The binder covers a mixed surface on its target, an SRPBCC domain-containing protein from Rhodobacterales: the face of several strands, the neighboring loops and one side of a helix. All structures and binding outcomes here are computed by a model rather than measured.

Target: MIEVSNKRMSRHFTVVVRREFPMSVEKIFSAWTNPEIRRSVLAHGRYKNGVKEVDVSEGGKERYEDRWKNRLYGTTTRRYILLRPARMIVAHSETSVEGDMFDQHFVRQELLLFKPKGEICEIVASTQCVSIEPTFVHAAEDSLKLVFDIFADKL

Starting binder, with 66 residues: SRASKEFREGLRKVRKYLKKRGKTIETIDPEEMEETLRELGGRIPDLTKQALFVTFIEFPDFLEKQ

Here is the predicted structure of the unmutated complex.
């Protein structure tokens, strides 16, 4: 679900993506927080060329960079605020993009809920973004769907 | 989940510019993308150029689907 708040372009967007997995909440949470799987998920993308830190624990930090020919165009950092095993993850992330003519910074609050549905797990991923460009909300939604596809492939 | 009209029109202009030079969004690097946006100048609004560049860097799979 995407909400855009006003005619002058929303300053806050909420993106929600749901995905079911054929494994228990315990197994899915363990996989999601597994550093090797996490690295694989984070390393996807045409311009992504370096996952620098992965620490999926309370207070832990992730950092990855977008580089081309040794020039840094983008950096994303994520700080894990709260982890409740088999229940939820809360994180705060920031992305900076810098070129010769353009730069932009994004701040996101991220929530993952791990919901048992019998022997399966539903993840509800919710991201609250701050941006003046509504297209980024749609791009963020598609990015979450892609992350789920990559994660599913690693199970 | 689709890009705004203004974003899509800007992207169309970028694709047209590149096609005349035998290139695609999928084959260029970030320096070429910035040069393309500079060359198109006022044909694309400044905020739209910024959005296109940022999407090229951070959401390339989304950009390619538009």
């Amino acid at each position: 679900m995407i909400e855009v708040s006003n005619k002058r372009m929303s300053r806050h967007f909420t993106v929600v993506v749901r995905r079911e997995f054929p494994m228990s909440v315990e197994k899915i949470f363990s996989a999601w927080t597994n550093p090797e799987i996490r690295r694989s998920v984070l390393a996807h993308g045409r311009y992504k060329n370096g996952v620098k830190e992965v620490d999926v624990s309370e207070g832990g930090k992730e950092r990855y960079e977008d580089r081309w020919k040794n020039r840094l165009y983008g950096t994303t950092t994520r700080r894990y605020i709260l982890l409740r095993p088999a229940r939820m993850i809360v994180a705060h992330s920031e992305t900076s993009v810098e070129g010769d003519m353009f730069d932009q910074h994004f701040v996101r609050q991220e929530l993952l809920l791990f919901k048992p549905k019998g022997e399966i797990c539903e993840i509800v991923a919710s991201t609250q973004c701050v941006s003046i460009e509504p297209t980024f909300v749609h791009a963020a939604e598609d990015s979450l769907k892609l992350v789920f596809d990559i994660f599913a492939d690693k199970l | 989940s689709r890009a705004s009209k203004e974003f899509r029109e800007g992207l169309r202009k970028v694709r047209k510019y590149l096609k005349k030079r035998g290139k695609t969004i999928e084959t260029i690097d970030p320096e070429e993308m910035e040069e393309t946006l500079r060359e198109l100048g006022g044909r694309i609004p400044d905020l739209t150029k910024q959005a296109l560049f940022v999407t090229f860097i951070e959401f390339p799979d989304f950009l390619e689907k538009q």

Each variant is compared with the template, the best design so far. Swapped residues are the binder's, and the residues they contact are the target's.

## Variant 1

E34->L, A51->V and F53->L alter helices 2 and 3. E34 hydrogen-bonds to the backbone of D100 and M101, A51 touches E133 and F136, and F53 rests against Y73, V97, G99 and F102. The swaps make predicted binding much weaker. No reliable pose emerges, and the cause cannot be assigned to one swap.

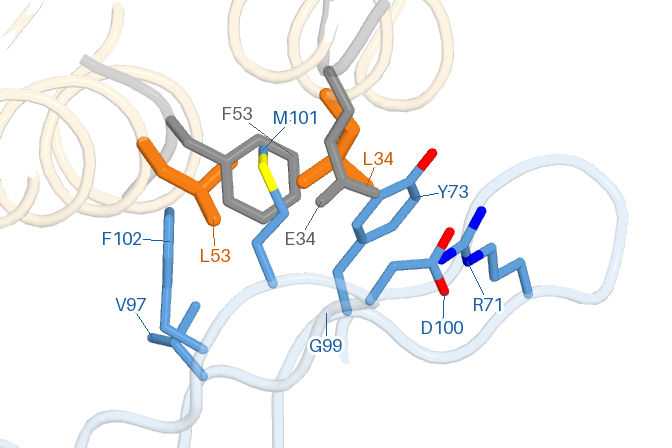
E34->L and F53->L near Y73, V97 and F102, with old side chains gray, new ones orange and target residues blue. These views use one predicted model apiece and draw its polar contacts as dashes; the text counts only contacts that most of the models share.

## Variant 2

R2->H, E34->Q and R38->Y replace residues that graze H138, bond to the D100–M101 backbone and touch M101, respectively. Given these swaps, the model expects essentially unaltered binding. H2 gains a backbone hydrogen bond to H138, Q34 keeps only the D100 bond, and Y38 still meets M101. Small gains and losses may cancel.

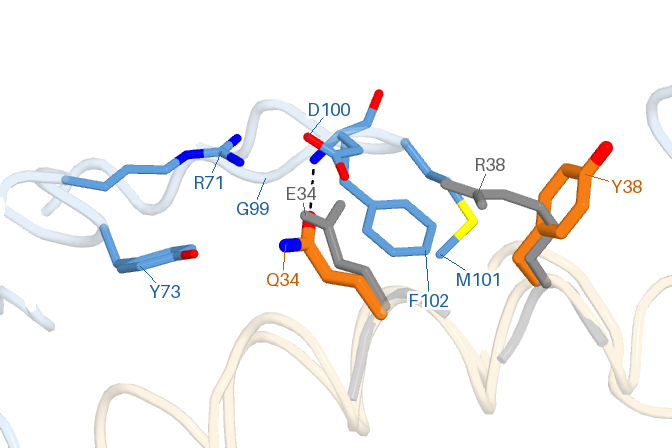
E34->Q and R38->Y beside D100, M101 and F102.

## Variant 3

P30->H replaces a helix 2 proline lying against W68 and Y73. With this swap, predicted binding goes down sharply. The model cannot place the binder with confidence. Proline's compact, rigid ring probably fits these aromatics in a way histidine cannot.

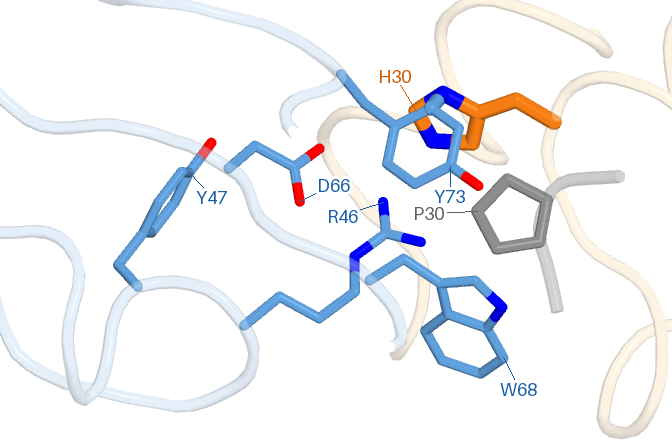
P30->H near Y47, W68 and Y73.

## Variant 4

Q50->F, A51->L and F53->D all fall in helix 3. Q50 hydrogen-bonds to Q104 and the D103 backbone, A51 meets E133 and F136, and F53 covers V97 and F102. The computed effect is strongly unfavorable. The pose is uncertain; removing hydrogen-bonding groups and putting a charge on a nonpolar patch could both contribute.

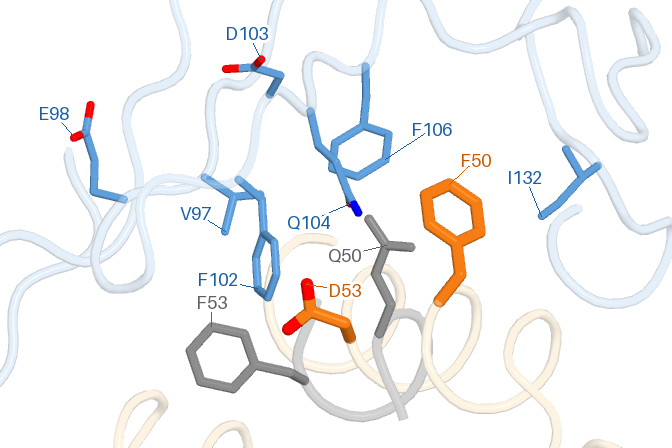
Q50->F and F53->D near V97, F102 and Q104.

## Variant 5

D61->K reverses the charge of a helix 4 residue touching L146. It makes predicted binding far weaker. No dependable pose results, and the L146 contact alone does not explain so large a change.

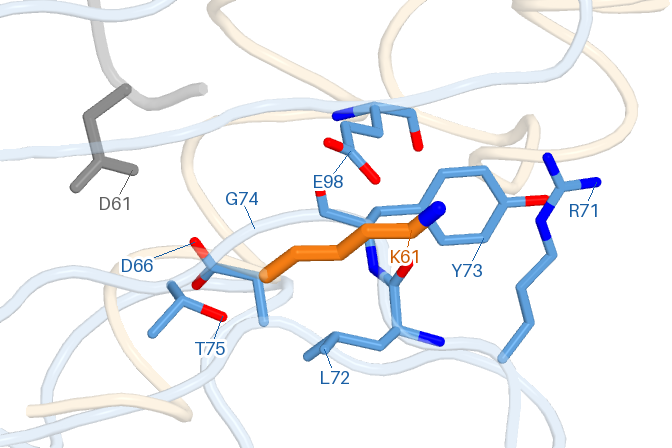
D61->K laid onto the template's pose, with D66, R71 and Y73 drawn.

## Variant 6

D29->M replaces a loop aspartate that hydrogen-bonds to W68 and forms a salt bridge with K69. The model expects diminished binding. M29 lies against both residues but can make neither polar bond, a loss that a new hydrogen bond from binder E31 to Y73 apparently does not offset.

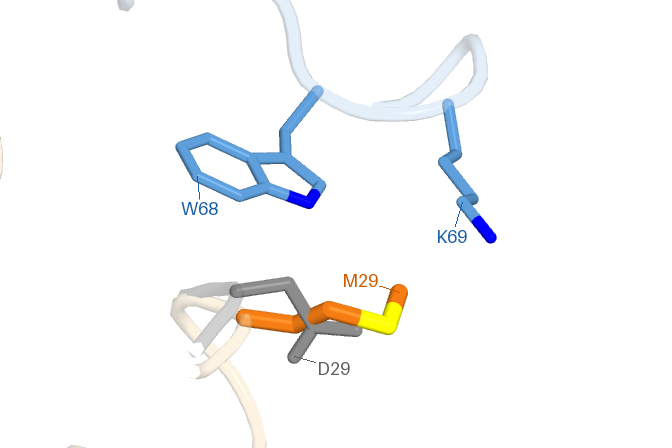
D29->M beside W68 and K69.

## Variant 7

F56->W enlarges a helix 3 residue that only brushes R46. Predicted binding goes down. The binder's placement becomes uncertain; the larger ring may not fit, but the old contact offers little explanation.

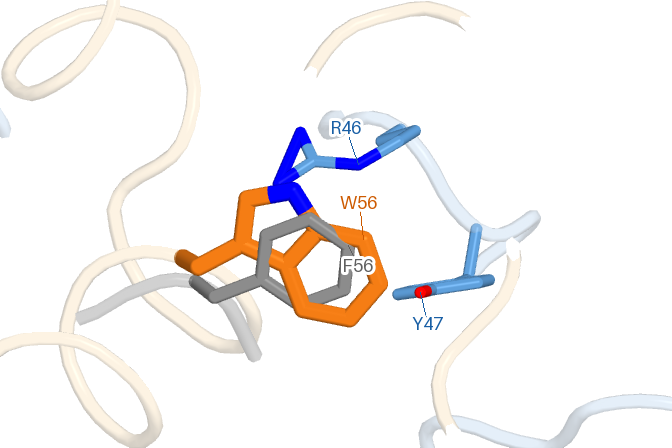
F56->W near R46 and Y47.

## Variant 8

D61->M, F62->N and E64->D alter helix 4. D61 touches L146, F62 lies along T135, H138, A139 and D142, and E64 has no steady partner. The computed effect is unfavorable. M61 adds H44, but N62 reaches only D142 and L146, and binder S4 and F7 lose contacts with T135. Reduced coverage of the target helix is a plausible cause.

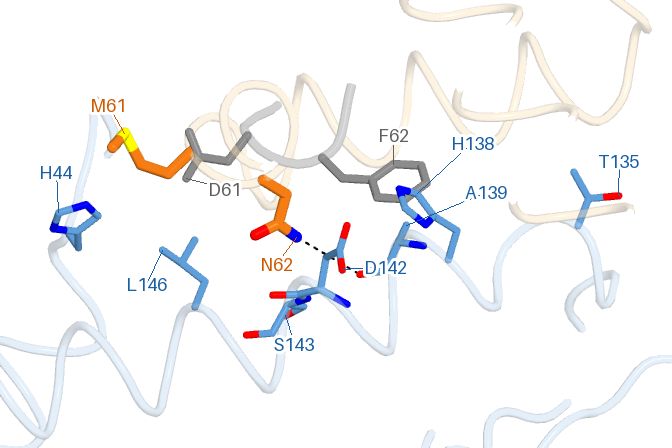
D61->M and F62->N near H44, D142 and L146.

## Variant 9

F53->L, now alone, shrinks the residue spanning Y73, V97, G99 and F102. It makes predicted binding weaker. L53 retains only F102, and binder I57 loses V97. Despite new salt bridges elsewhere, leucine seems too small to replace the aromatic ring.

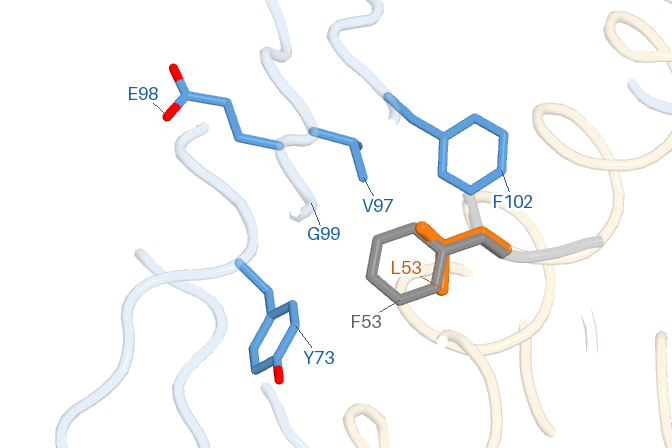
F53->L among Y73, V97, G99 and F102.

## Variant 10

F7->M, F56->Y and P60->H change residues that touch T135, graze R46 and rest on R46, respectively. The model expects greatly diminished binding. It finds no trustworthy pose. Crowding near R46 is possible, though no swap is isolated.

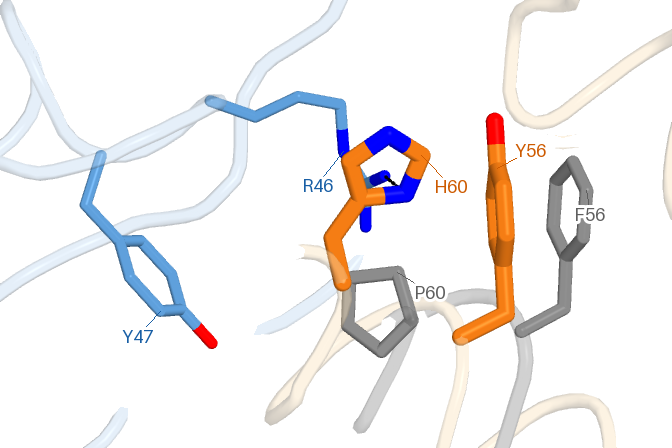
F56->Y and P60->H near R46 and Y47.

## Variant 11

P30->R, F56->Y and E58->Q come together. P30 meets W68 and Y73, F56 brushes R46, and E58 lies on T95 and V97, near the like-charged D66. Predicted binding falls steeply. Without a reliable pose, losing the proline is a reasonable suspect, and the effect of Q58 remains unknown.

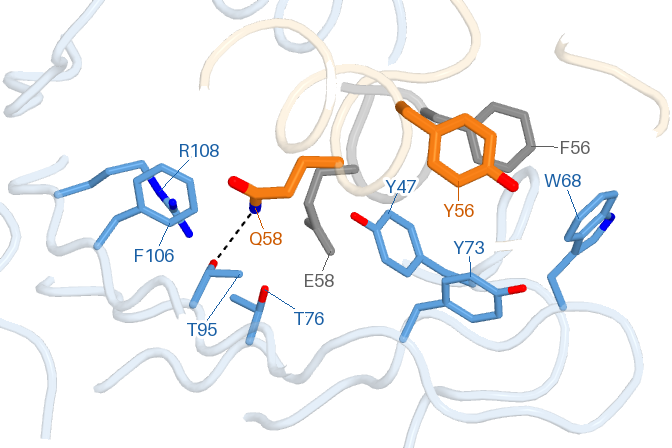
E58->Q and F56->Y with Y47, Y73, T95 and F106.

## Variant 12

P30->W puts a large aromatic where proline meets W68 and Y73. The computed effect is strongly unfavorable. The pose is again uncertain, suggesting that this site depends on proline's size or backbone constraint more than on nonpolar area.

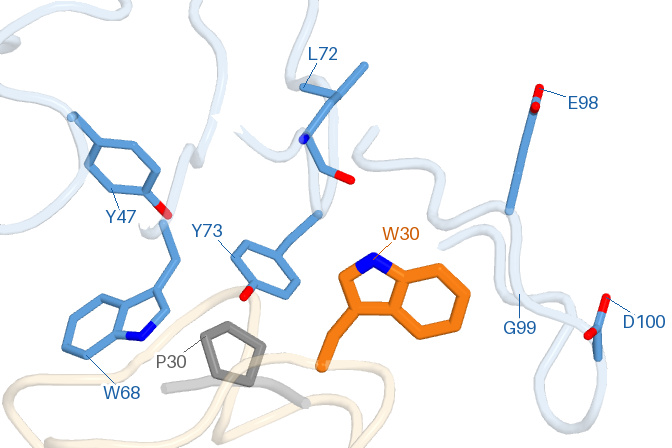
P30->W near Y47, W68 and Y73.

## Variant 13

P30->M, Q50->F and F59->Q replace residues contacting W68 and Y73, F102 through Q104, and A139 and S143, respectively. They make predicted binding much weaker. No convincing pose appears. The result fits the other proline swaps, although any of these changes could contribute.

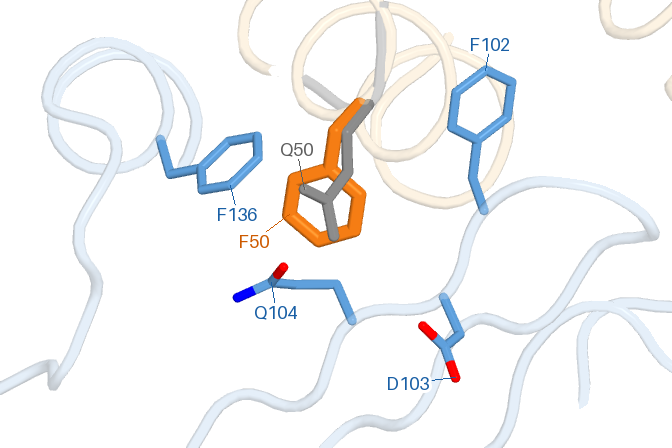
Q50->F laid onto the template's pose, near F102, D103 and Q104.

## Variant 14

E58->L replaces the helix 3 glutamate lying on T95 and V97, close to D66. The model expects greatly improved binding, and this variant becomes the template. L58 keeps the T95 and V97 contacts, while binder P30 gains Y47. Leucine probably suits this largely nonpolar strand surface, while avoiding both repulsion from D66 and the cost of burying a charge.

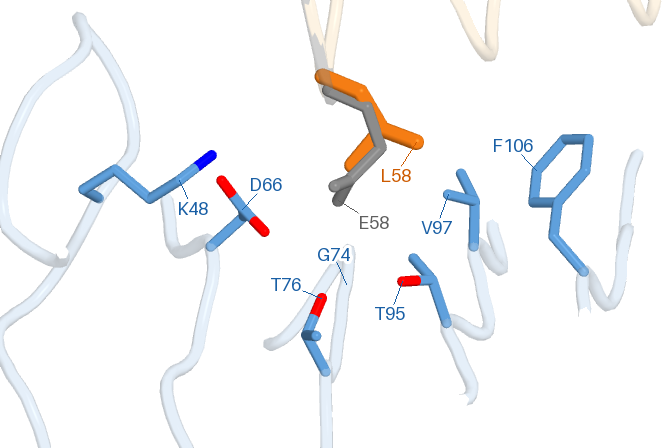
E58->L among D66, T95, V97 and F106.

## Variant 15

V54->W, I57->H and D61->M are applied to the new template. V54 sits among V97, Q104, F106 and F136, I57 meets D66, Y73 and V97, and D61 grazes R46 and L146. Predicted binding drops sharply. The pose is unreliable; tryptophan may overfill its site, and histidine may suit V97 poorly.

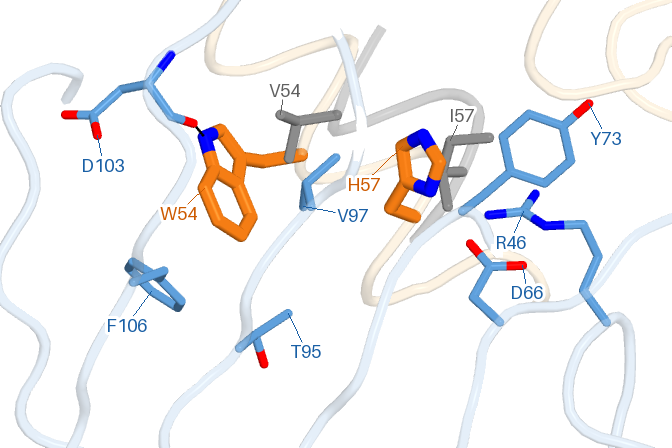
V54->W and I57->H near Y73, V97 and F106.

## Variant 16

K49->R, V54->I and F62->T change residues touching F102, the patch around V97, and the target helix, respectively. The computed effect is roughly neutral. R49 keeps F102, I54 loses F106, and T62 retains only D142. New contacts, including binder T55 with A139, may compensate, so F62 does not appear indispensable.

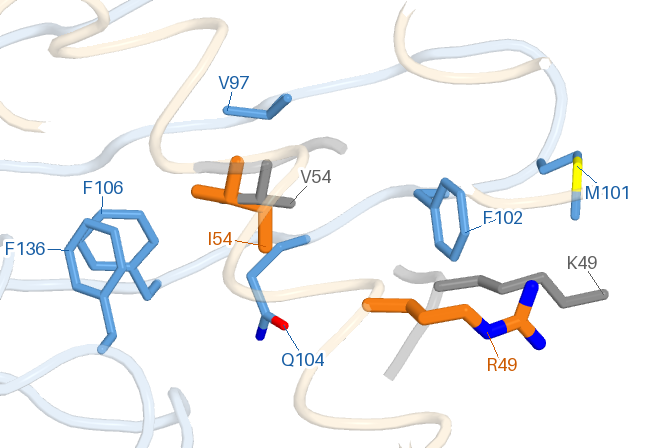
V54->I and K49->R near V97, F102 and F136.

## Variant 17

S4->P, K49->A and Q50->N are combined. S4, in the opening loop, hydrogen-bonds to E133 and T135, K49 touches F102, and Q50 bonds to Q104 and the D103 backbone. The swaps make predicted binding stronger and are carried forward. P4 nestles against P134, T135 and H138, and binder S1 gains hydrogen bonds to H138 and E141. A49 keeps F102, and N50 preserves its predecessor's bonds. A better-seated amino terminus may be responsible, but no swap is tested alone.

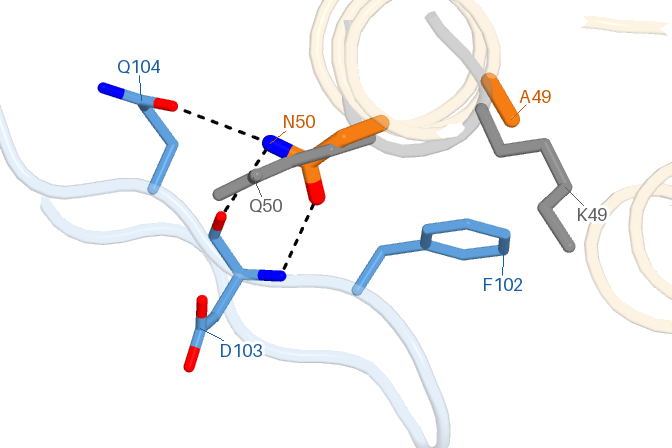
Q50->N and K49->A beside F102, D103 and Q104.

## Variant 18

F59->L shrinks the loop residue resting on A139 and S143. The model expects greatly diminished binding. L59 keeps only A139, binder P30 and F56 lose Y47, and E64 loses its salt bridge to R46. The phenylalanine ring probably holds this part of the binder in position.

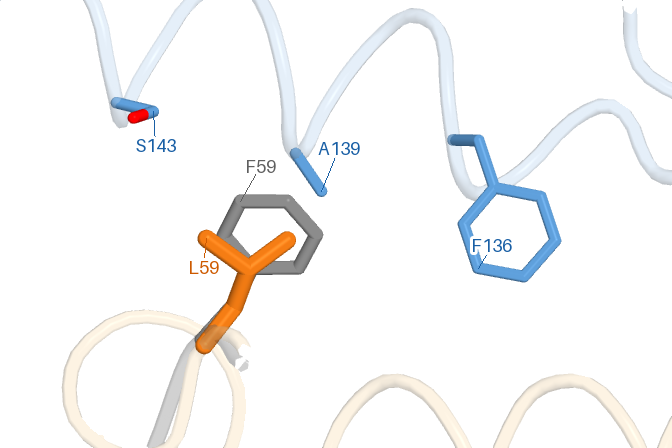
F59->L near F136, A139 and S143.

## The target's preferences

The best design is variant 17, which carries S4->P, K49->A, Q50->N and E58->L. Its predicted binding is much stronger than the starting binder's, and its interface is modelled with confidence.

Final binder: SRAPKEFREGLRKVRKYLKKRGKTIETIDPEEMEETLRELGGRIPDLTANALFVTFILFPDFLEKQ

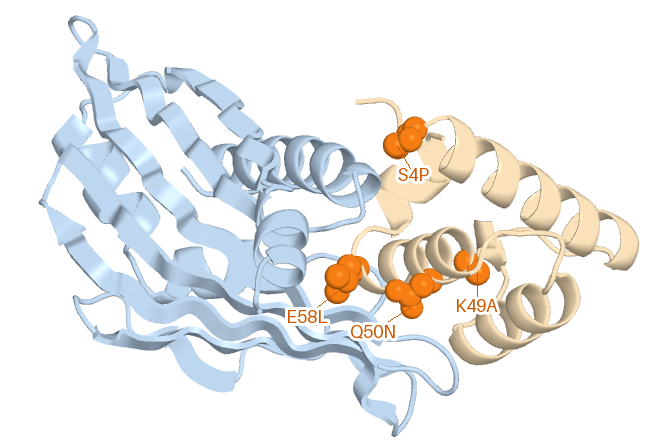
The final complex, with the target pale blue, the binder pale orange and side chains that differ from the start as orange spheres.

The predictions favor a nonpolar helix 3 face, with binder F53, V54, I57 and L58 covering the target's Y73, T95, V97, F102 and F106. The clearest gain comes from leucine in place of glutamate at 58, near the target's D66. Phenylalanine is preferred over leucine at both 53 and 59, the latter facing A139 and S143, and proline is preferred at 30, against W68 and Y73.

Around this core, the modelled interface uses polar side chains at binder 34 and 50 to hydrogen-bond to the target's D100–Q104 stretch. Proline at 4 fits against the target helix, though its benefit is seen only alongside A49 and N50.

The predictions argue against bulky replacements for binder P30, leucine at 53 or 59, tryptophan at 56, methionine at 29 and lysine at 61. Binder positions 2, 38 and 49 appear more tolerant.